Substitutions in an antibody Fv directed at a RidA family protein

Target sequence: MKALAPQSIAAPFGHYSHGIAAGPVVVTSGQLALCPDGSIPEGVEAQADFVFAALRAILAEDGLDFSDVLRFSSFVTRREDMKGYMAARDRACAGLAVKPASTLMIVSGFTRPEFLVEIEALALRRG

Starting Fv sequence: VH: QVQLQQSGAELARPGASVKLSCKASGYDFTGYNLNWVKQRTGQGLEWIGEIRPRDGDTYYNEKFKGKATLTADKSSSTAYMQLSSLTSEDSAVYFCTRSHFSVKHGAFINDYWGQGTLVTVSA VL: QAVVTQESALTTSPGETVTLTCRSSTGARKLTPFLNWVQEKPDHLFTGLIGGPDYRFPGVPARFSGSLIGDKAALTITGAQTEDEAIYFCALYRRGKWVFGGGTKLTVL

The two are predicted to dock like this:
């Protein structure tokens, strides 16, 4: 079992890993839009773009990209934010021959009120 | 003004150990991975291993497991490689080089190299 | 494991355009985010040039460019100069490892 710990994104908030690779399976923790300098992008779409970029960094530690993702599970805090999230998701997946499976839920919130979206990925190591 | 400054040349006898250093400056040491690479005369480049200074996590080429030990000191922004049980096959120039995944460019970046440390193993 | 293959040597002249290539045994799918070009000049002077398909690192002359051509990564020097005589390595990141090609010796006559 191998922890995926990219140095280019903020450290985990506690005793967990950003990603875990084990056999054919790679999973990420849910990512929030916290920049390494402590700032948070304004608005759900900017936050989602940031979170997708963080997910790319985590998967890249194991040589994976979004073509290896089986599922994105995503959580927003407001119904009106679904459109901004979907715009970011569609850009992140635009070049993929096969789009990942998707779950999107509305939840009551995250660790700080400024966070509007959280996304996690399940991926498959191939070859 | 990113810089990776390596320690000076080493002359050692077979069976000894040496510890090489690589001092980083001009960037956030904990934001980047450091890699060690071996080059022998007439040979290509061999990747030895990688250290992630924020956590101290290490990855090794299987060929160098047991030969090389990588550590880092965040307070001095310095990475180290210890080579143990030296043989003539360990005579080479050893480089440190930094890498990271650039979130902005969506790519792994291997941009700066140290000047190299010559290790000579002779009886 | 992955094998990275490069031309062993190429010769060009000042002012000409030359292209070096790099192929991975693991295929072209992962070259874009994971392949880098590195220059070695005499006395072990290593300098990173390009990462991803086309990101030229700060300070690298504009005559160096990177691209994908078919199933290969390509490093193109447009208007080669005599100081470009060097050995050029590609480096591929895979699953916590870096794999280097054998290097291409570029001679500029």
């Amino acid at each position: 079992m191998k922890a995926l710990a990219p140095q280019s994104i903020a450290a985990p908030f506690g005793h967990y890993s950003h990603g875990i690779a084990a056999g054919p399976v790679v999973v990420t923790s849910g990512q929030l839009a916290l920049c390494p300098d402590g700032s948070i992008p304004e608005g759900v779409e900017a936050q989602a773009d940031f979170v997708f970029a963080a997910l790319r960094a985590i998967l890249a530690e194991d040589g994976l990209d979004f073509s290896d993702v089986l599922r994105f599970s995503s959580f927003v805090t407001r119904r009106e934010d679904m459109k901004g999230y979907m715009a970011a998701r569609d850009r992140a997946c635009a070049g993929l021959a096969v789009k990942p499976a998707s779950t999107l839920m509305i939840v009551s919130g995250f660790t700080r009120p400024e966070f509007l979206v959280e996304i996690e990925a399940l991926a498959l190591r191939r070859g | 003004q990113v810089q990776l400054q390596q320690s000076g040349a080493e002359l050692a006898r077979p069976g000894a150990s040496v510890k090489l250093s690589c001092k980083a400056s001009g960037y956030d040491f904990t934001g980047y991975n450091l890699n060690w690479v071996k080059q022998r005369t007439g040979q290509g480049l061999e990747w030895i291993g990688e250290i992630r200074p924020r956590d101290g996590d290490t990855y090794y080429n299987e060929k160098f497991k047991g030969k090389a030990t990588l550590t880092a000191d965040k307070s001095s922004s310095t990475a180290y490689m210890q080579l143990s049980s030296l043989t003539s096959e360990d005579s080479a120039v050893y480089f440190c080089t930094r890498s990271h995944f650039s979130v902005k460019h969506g790519a792994f970046i291997n941009d700066y190299w140290g000047q190299g440390t010559l290790v000579t193993v002779s009886a | 494991q992955a094998v990275v293959t490069q031309e062993s040597a190429l010769t060009t002249s000042p002012g000409e355009t030359v292209t070096l290539t790099c192929r991975s045994s693991t295929g072209a799918r992962k070259l874009t985010p994971f392949l880098n070009w590195v220059q070695e000049k005499p006395d072990h002077l290593f300098t990173g040039l390009i990462g991803g398909p086309d990101y030229r690192f700060p300070g690298v002359p504009a005559r160096f460019s990177g691209s994908l051509i078919g199933d290969k990564a390509a490093l193109t020097i447009t208007g080669a100069q005599t100081e470009d005589e060097a050995i050029y390595f590609c480096a591929l990141y895979r699953r916590g490892k870096w794999v280097f090609g054998g290097g291409t010796k570029l001679t500029v006559l």

The site comprises the target's N-terminal strand and loop (Lys2 to Ala11), a helix carrying Ala53, Ala57, Ala60 and Glu61, the acidic stretch from Asp62 to Asp68, and the nearby Arg125 and Arg126. Initially, the heavy chain lies against the loop and helix, while the light chain faces the acidic stretch. Antibody residues carry the prefix H: (heavy) or L: (light), and target residues have none. Numbering is sequential along each chain.

All structures and binding effects described here, however plausible, are computed predictions and have not been measured. Each design is made from and compared with the baseline, the best sequence up to that point.

Design 1. L:G96F scores above the starting Fv. In CDR-L3, L:Gly96 only grazes Lys2 and Glu61, whereas the phenylalanine ring rests against both and also reaches Leu4. H:Tyr59 gives up its packing against Lys2, and L:Arg95 gains a salt bridge to Asp62. The ring probably helps by covering nonpolar surface offered by the leucine and the aliphatic stems of the two charged residues. This design becomes the baseline.

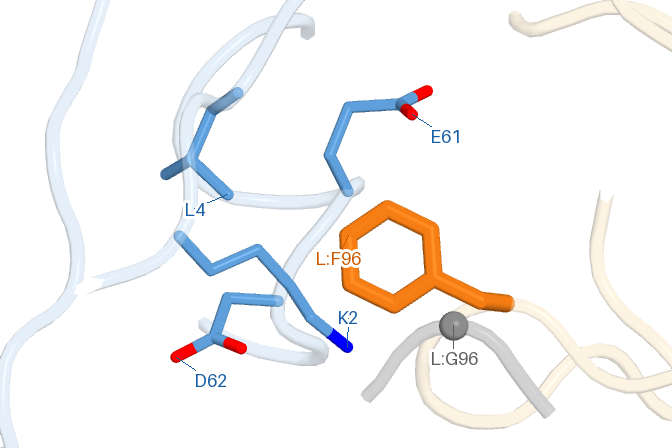
L:G96F near Lys2, Leu4, Glu61 and Asp62, with the old side chain in gray, the new one in orange and target residues in blue. The close-ups each come from a single predicted structure, whose polar contacts are dashed; only those that persist from model to model count as bonds in the text.

Design 2. L:R95D ranks far worse. L:Arg95, also in CDR-L3, lies against Asp62 and Arg125 and pairs with Asp62, despite the neighboring positive charge of Arg125. Aspartate loses the packing and the salt bridge and brings a negative charge close to Asp62. Replacing attraction with repulsion likely explains the drop, which new light-chain contacts with Leu64 and Asp62 do not offset. L:Arg95 is retained.

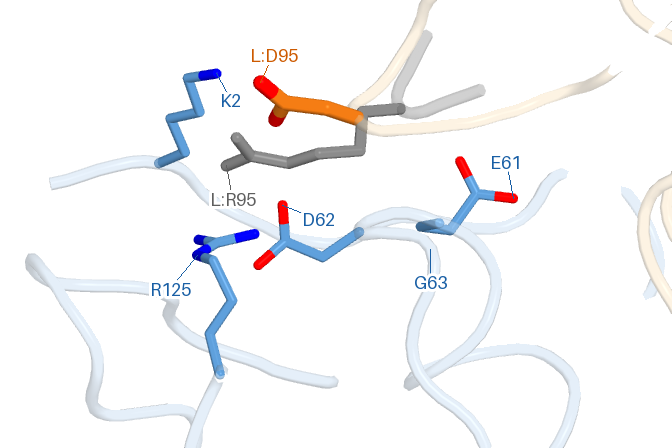
L:R95D, shown with Glu61, Asp62, Gly63 and Arg125.

Design 3. H:N33R/L:F34V is predicted to be severely damaging. In CDR-H1, H:Asn33 scarcely meets Gln7, and its replacement forms a salt bridge to Glu61. In CDR-L1, however, L:Phe34 covers Ala60 and Gly63, while the smaller valine makes no lasting contact. Hydrogen bonds from L:Lys30 and L:Tyr93 to the target backbone also disappear. Uncovering this flat patch is a plausible cause, although the two substitutions cannot be separated. Neither is kept.

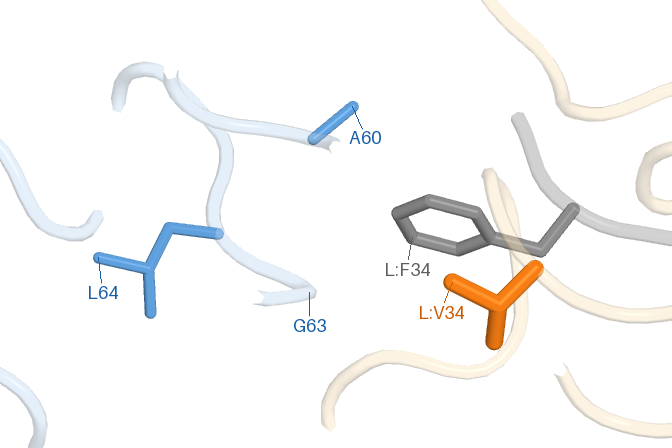
L:F34V beside Ala60, Gly63 and Leu64.

Design 4. For H:D55Q/L:R95N, predicted binding is weaker. Position H:55 in CDR-H2 stays at the fringe, near Ala5, with either side chain. L:Asn95 merely brushes Asp62, Gly63 and Arg125, without the arginine's salt bridge or packing. The heavy chain gains hydrogen bonds to Gln7 but loses packing against Ser8 and Ala11. Together with design 2, this suggests that L:95 benefits from length and positive charge, though H:D55Q may contribute. The baseline stands.

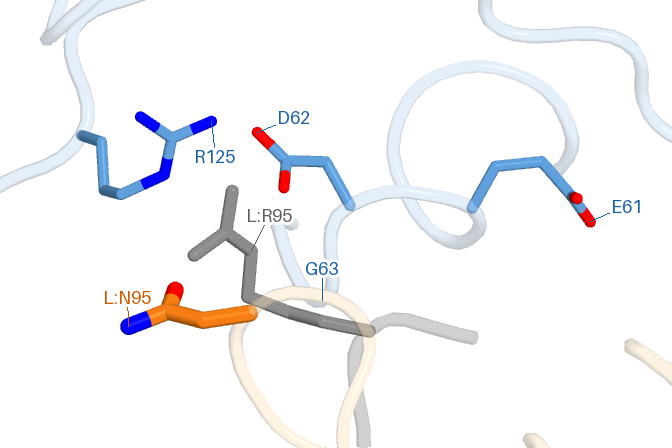
L:R95N with Glu61, Asp62, Gly63 and Arg125 around it.

Design 5. H:G31S/L:Y93R ranks better. Position H:31 in CDR-H1 makes only glancing contact with Gln7 and Ser8 before and after. In CDR-L3, L:Tyr93 hydrogen-bonds to the Glu61 backbone, whereas arginine only skims that residue. Elsewhere, H:Tyr32, H:Asn33 and H:Arg54 gain hydrogen bonds to Gln7, and H:Arg54 loses one to Pro6. Direct contacts at the substituted positions do not explain the gain, though added positive charge may suit the acidic surface. Both substitutions enter the baseline.

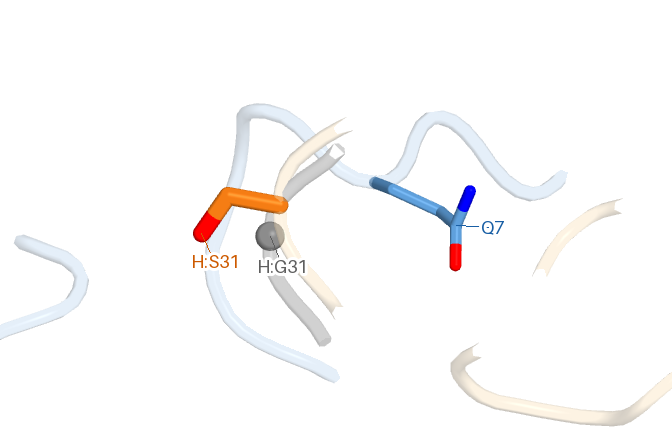
H:G31S next to Gln7.

Design 6. H:D55I/L:F96E scores below the new baseline. H:Ile55, like the aspartate, hardly engages Ala5. L:Glu96 forms a salt bridge to Lys2, but surrenders the ring's packing against Lys2, Leu4 and Glu61 and sits near the like-charged Asp62. The salt bridge between L:Arg95 and Asp62 is lost as well. An ion pair appears to be a poor exchange for nonpolar cover here, although the effect of H:D55I is not isolated. The pair is discarded.

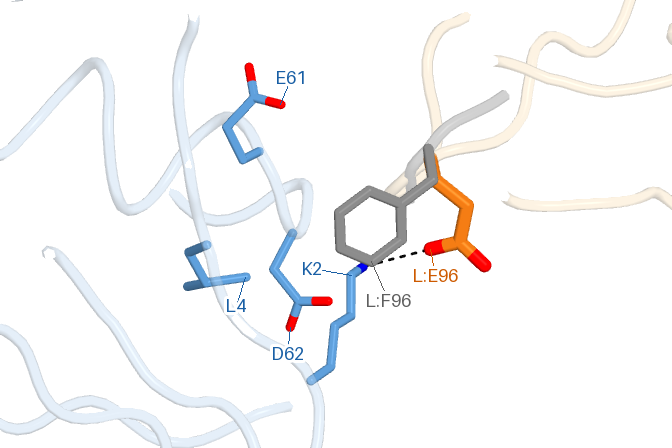
L:F96E among Lys2, Leu4, Glu61 and Asp62.

Design 7. The reversion H:S31G is predicted to be tolerated, with essentially no change in rank. Glycine remains as peripheral to Gln7 and Ser8 as serine. H:Arg54 trades a hydrogen bond to the Gln7 backbone for one to Pro6, and H:His100 leaves Ser8. Because the serine proves dispensable, the gain in design 5 probably comes from L:Y93R. The baseline keeps H:Ser31.

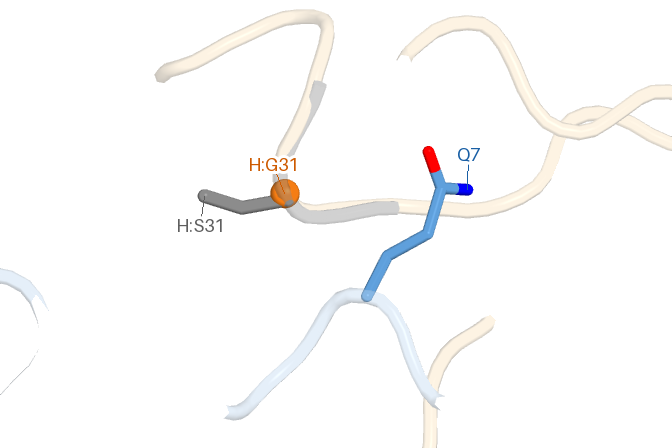
H:S31G alongside Gln7.

Design 8. With H:V103L, the Fv is predicted to bind more tightly. H:Val103 in CDR-H3 contacts Ser8 and Ala53. Leucine keeps Ala53 and, in place of Ser8, reaches Ile9 and Phe50, while H:His100 also loses its Ser8 contact. The longer side chain seems to fit better into a hydrophobic patch where the target's loop meets its helix. As the only substitution, it accounts for the gain and is carried forward.

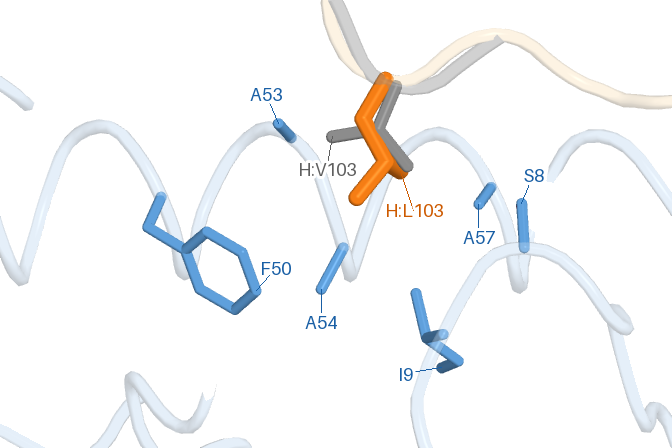
H:V103L with Ser8, Ile9, Phe50, Ala53, Ala54 and Ala57.

Design 9. H:N33T scores level with the baseline. H:Asn33 now hydrogen-bonds to Gln7, whereas threonine makes only slight contact, and the bond from the H:Tyr32 backbone to Gln7 also goes. These two bonds evidently add little, perhaps because exposed polar groups can pair with water instead and H:Arg54 still holds the loop. The asparagine stays.

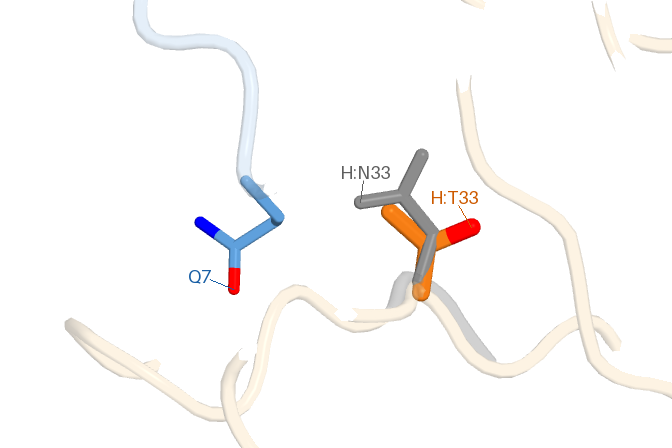
H:N33T and the target's Gln7.

Design 10. L:K30F/L:F34K is predicted to bind more weakly. This exchange within CDR-L1 removes the salt bridges from L:Lys30 to Asp65 and Asp68, leaving a phenylalanine that just reaches Gly63. L:Lys34 retains the Gly63 contact but not that with Ala60, and L:Arg95 loses its salt bridge to Asp62. The original arrangement, with the cation at the carboxylates and the ring on the flat patch, appears the better match and is retained. The share of each substitution is unknown.

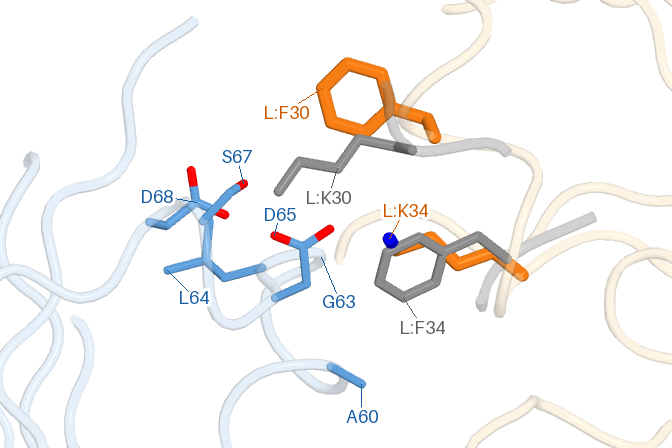
L:K30F/L:F34K facing Ala60, Gly63, Leu64, Asp65, Ser67 and Asp68.

Design 11. H:T30P/L:F96D ranks worse. Position H:30 in CDR-H1 is marginal to Gln7 as either threonine or proline. L:Asp96 loses Leu4 and only grazes Lys2 and Glu61. The backbones of H:Tyr32 and H:Arg54 no longer bond to Gln7, and H:Arg54 leaves Ala11. Loss of the aromatic packing is a likely cause, as in design 6, but proline may also disturb the heavy-chain loops. The baseline is unchanged.

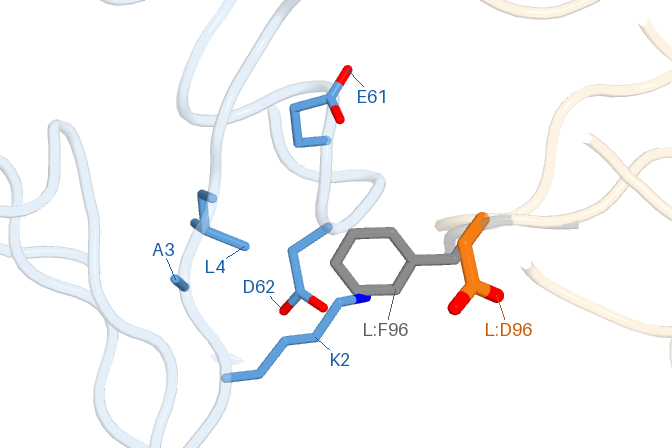
L:F96D near Lys2, Ala3, Leu4, Glu61 and Asp62.

Design 12. Predicted binding is about the same with H:Y59F. By this stage, H:Tyr59 in CDR-H2 has only a light touch on Lys2 and Ala3. Phenylalanine keeps a similar touch on Lys2, and H:Arg52 gains packing against Ala5. With no steady hydrogen bond to lose, the hydroxyl appears expendable. The substitution is not adopted.

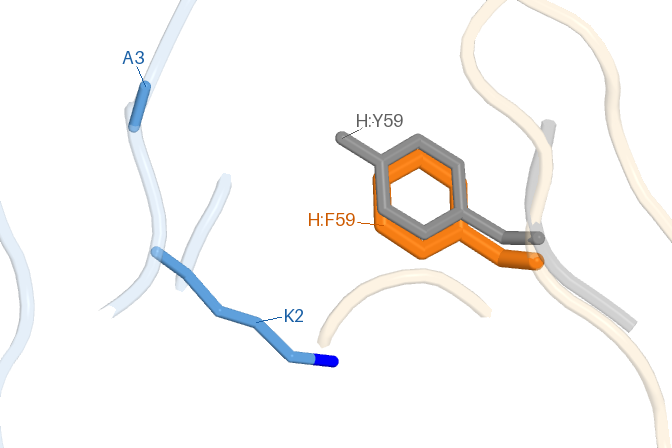
H:Y59F beside Lys2 and Ala3.

Design 13. H:P53L ranks alongside the baseline. H:Pro53 in CDR-H2 sits at the edge of Gln7, and with leucine the backbone at this position hydrogen-bonds to it. The leucine side chain itself gains no packing. As in design 9, one polar contact more or less at Gln7 seems to matter little, and the proline remains.

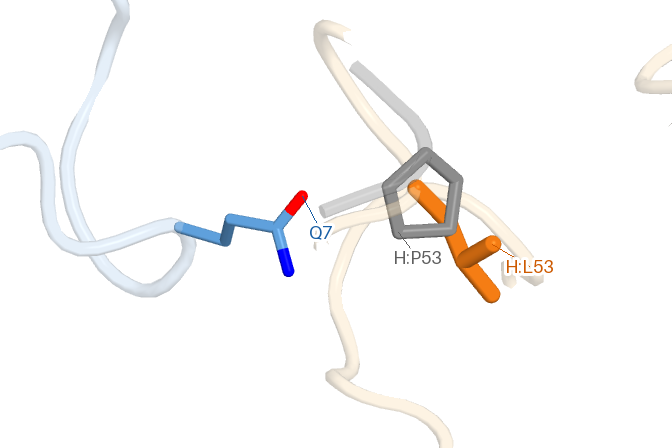
H:P53L next to Gln7.

Design 14. H:R54T is predicted to be damaging. H:Arg54 in CDR-H2 stretches along the target loop, hydrogen-bonding to the backbones of Gln7 and Ile9 and lying against Gln7 and Ala11. Threonine packs against and bonds to Gln7 alone. H:Thr30 gains a bond to Gln7, while H:Tyr32 and H:Asn33 lose theirs. Since those last two were dispensable in design 9, the lost reach to Ile9 and Ala11 is the likelier cause. H:Arg54 is kept.

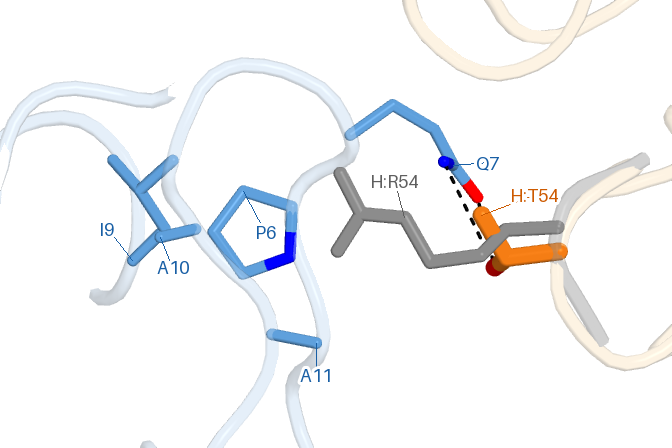
H:R54T along Pro6, Gln7, Ile9, Ala10 and Ala11.

Design 15. H:R52V/L:F96G scores far below the baseline. In CDR-H2, valine preserves the packing of H:Arg52 against Gln7 but not its salt bridge to Glu61. Glycine at L:96 gives up the packing against Lys2, Leu4 and Glu61. H:Asn33 switches its hydrogen bond from Gln7 to Glu61, which now has the like-charged H:Glu50 close by. Design 1 suggests that removing the ring is costly, and the loss of Glu61's positive partner probably adds to it. Neither substitution is retained.

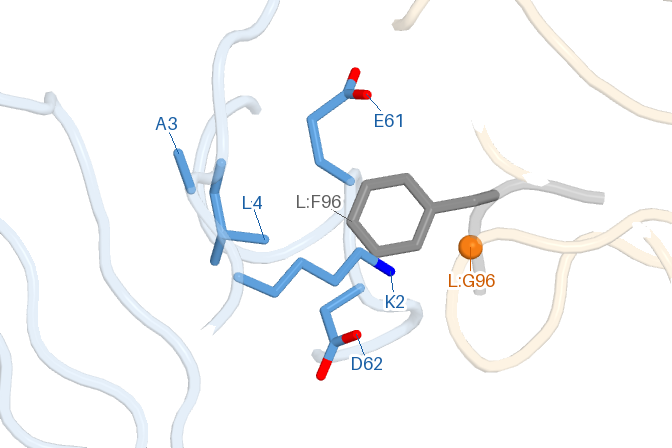
L:F96G with Lys2, Ala3, Leu4, Glu61 and Asp62.

Design 16. H:F108Y is predicted to be neutral. H:Phe108 in CDR-H3 rests on Ala60, and tyrosine keeps this contact while adding a hydrogen bond to Glu61. The bond brings no evident benefit, possibly because it only repays the cost of removing water from the two polar groups. The baseline keeps phenylalanine.

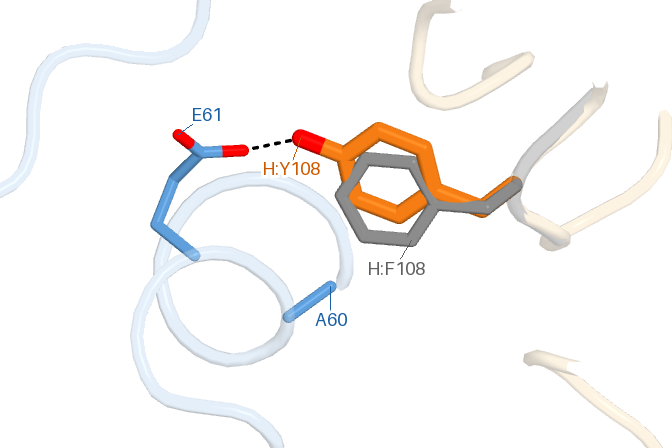
H:F108Y near Ala60 and Glu61.

The best sequence overall is design 8, which carries H:G31S/H:V103L/L:Y93R/L:G96F. It ranks far better than the starting Fv, and its interface is predicted with confidence.

Final Fv sequence: VH: QVQLQQSGAELARPGASVKLSCKASGYDFTSYNLNWVKQRTGQGLEWIGEIRPRDGDTYYNEKFKGKATLTADKSSSTAYMQLSSLTSEDSAVYFCTRSHFSLKHGAFINDYWGQGTLVTVSA VL: QAVVTQESALTTSPGETVTLTCRSSTGARKLTPFLNWVQEKPDHLFTGLIGGPDYRFPGVPARFSGSLIGDKAALTITGAQTEDEAIYFCALRRRFKWVFGGGTKLTVL

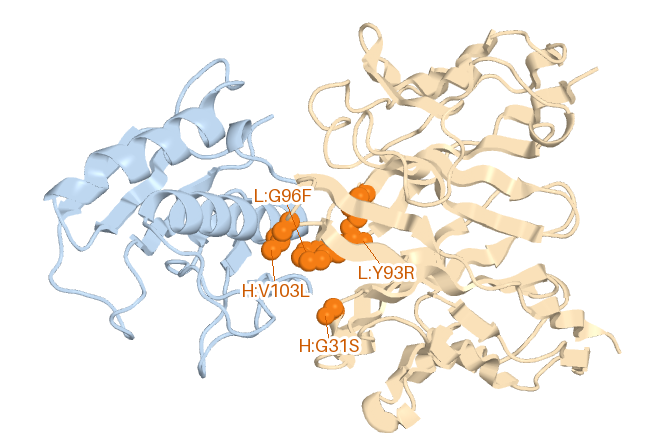
The final complex, with the target in pale blue, the Fv in pale orange and side chains that differ from the start as orange spheres.

For this target, the predictions favor hydrophobic side chains large enough to cover its nonpolar patches. The clearest cases are phenylalanine at L:96, over Lys2, Leu4 and Glu61, and leucine at H:103, against Ile9, Phe50 and Ala53. Paired substitutions also support a ring at L:34, over Ala60 and Gly63. H:Phe101 lies along Arg56, Ala57 and Ala60 but is never varied, and either phenylalanine or tyrosine serves at H:108.

Around these patches, the predictions favor long, positively charged side chains. Single substitutions support L:Arg95 at Asp62 and H:Arg54 along the loop from Gln7 to Ala11. The evidence for H:Arg52 at Glu61 and L:Lys30 at Asp65 and Asp68 comes only from pairs, and arginine at L:93 appears helpful without a clear contact to explain it. The changes to avoid are acidic residues at L:95 or L:96, shortening the arginines at H:52, H:54 or L:95, and removing the rings at L:34 or L:96. Adding or removing a peripheral hydrogen bond to Gln7 or Glu61 is, by itself, expected to change little.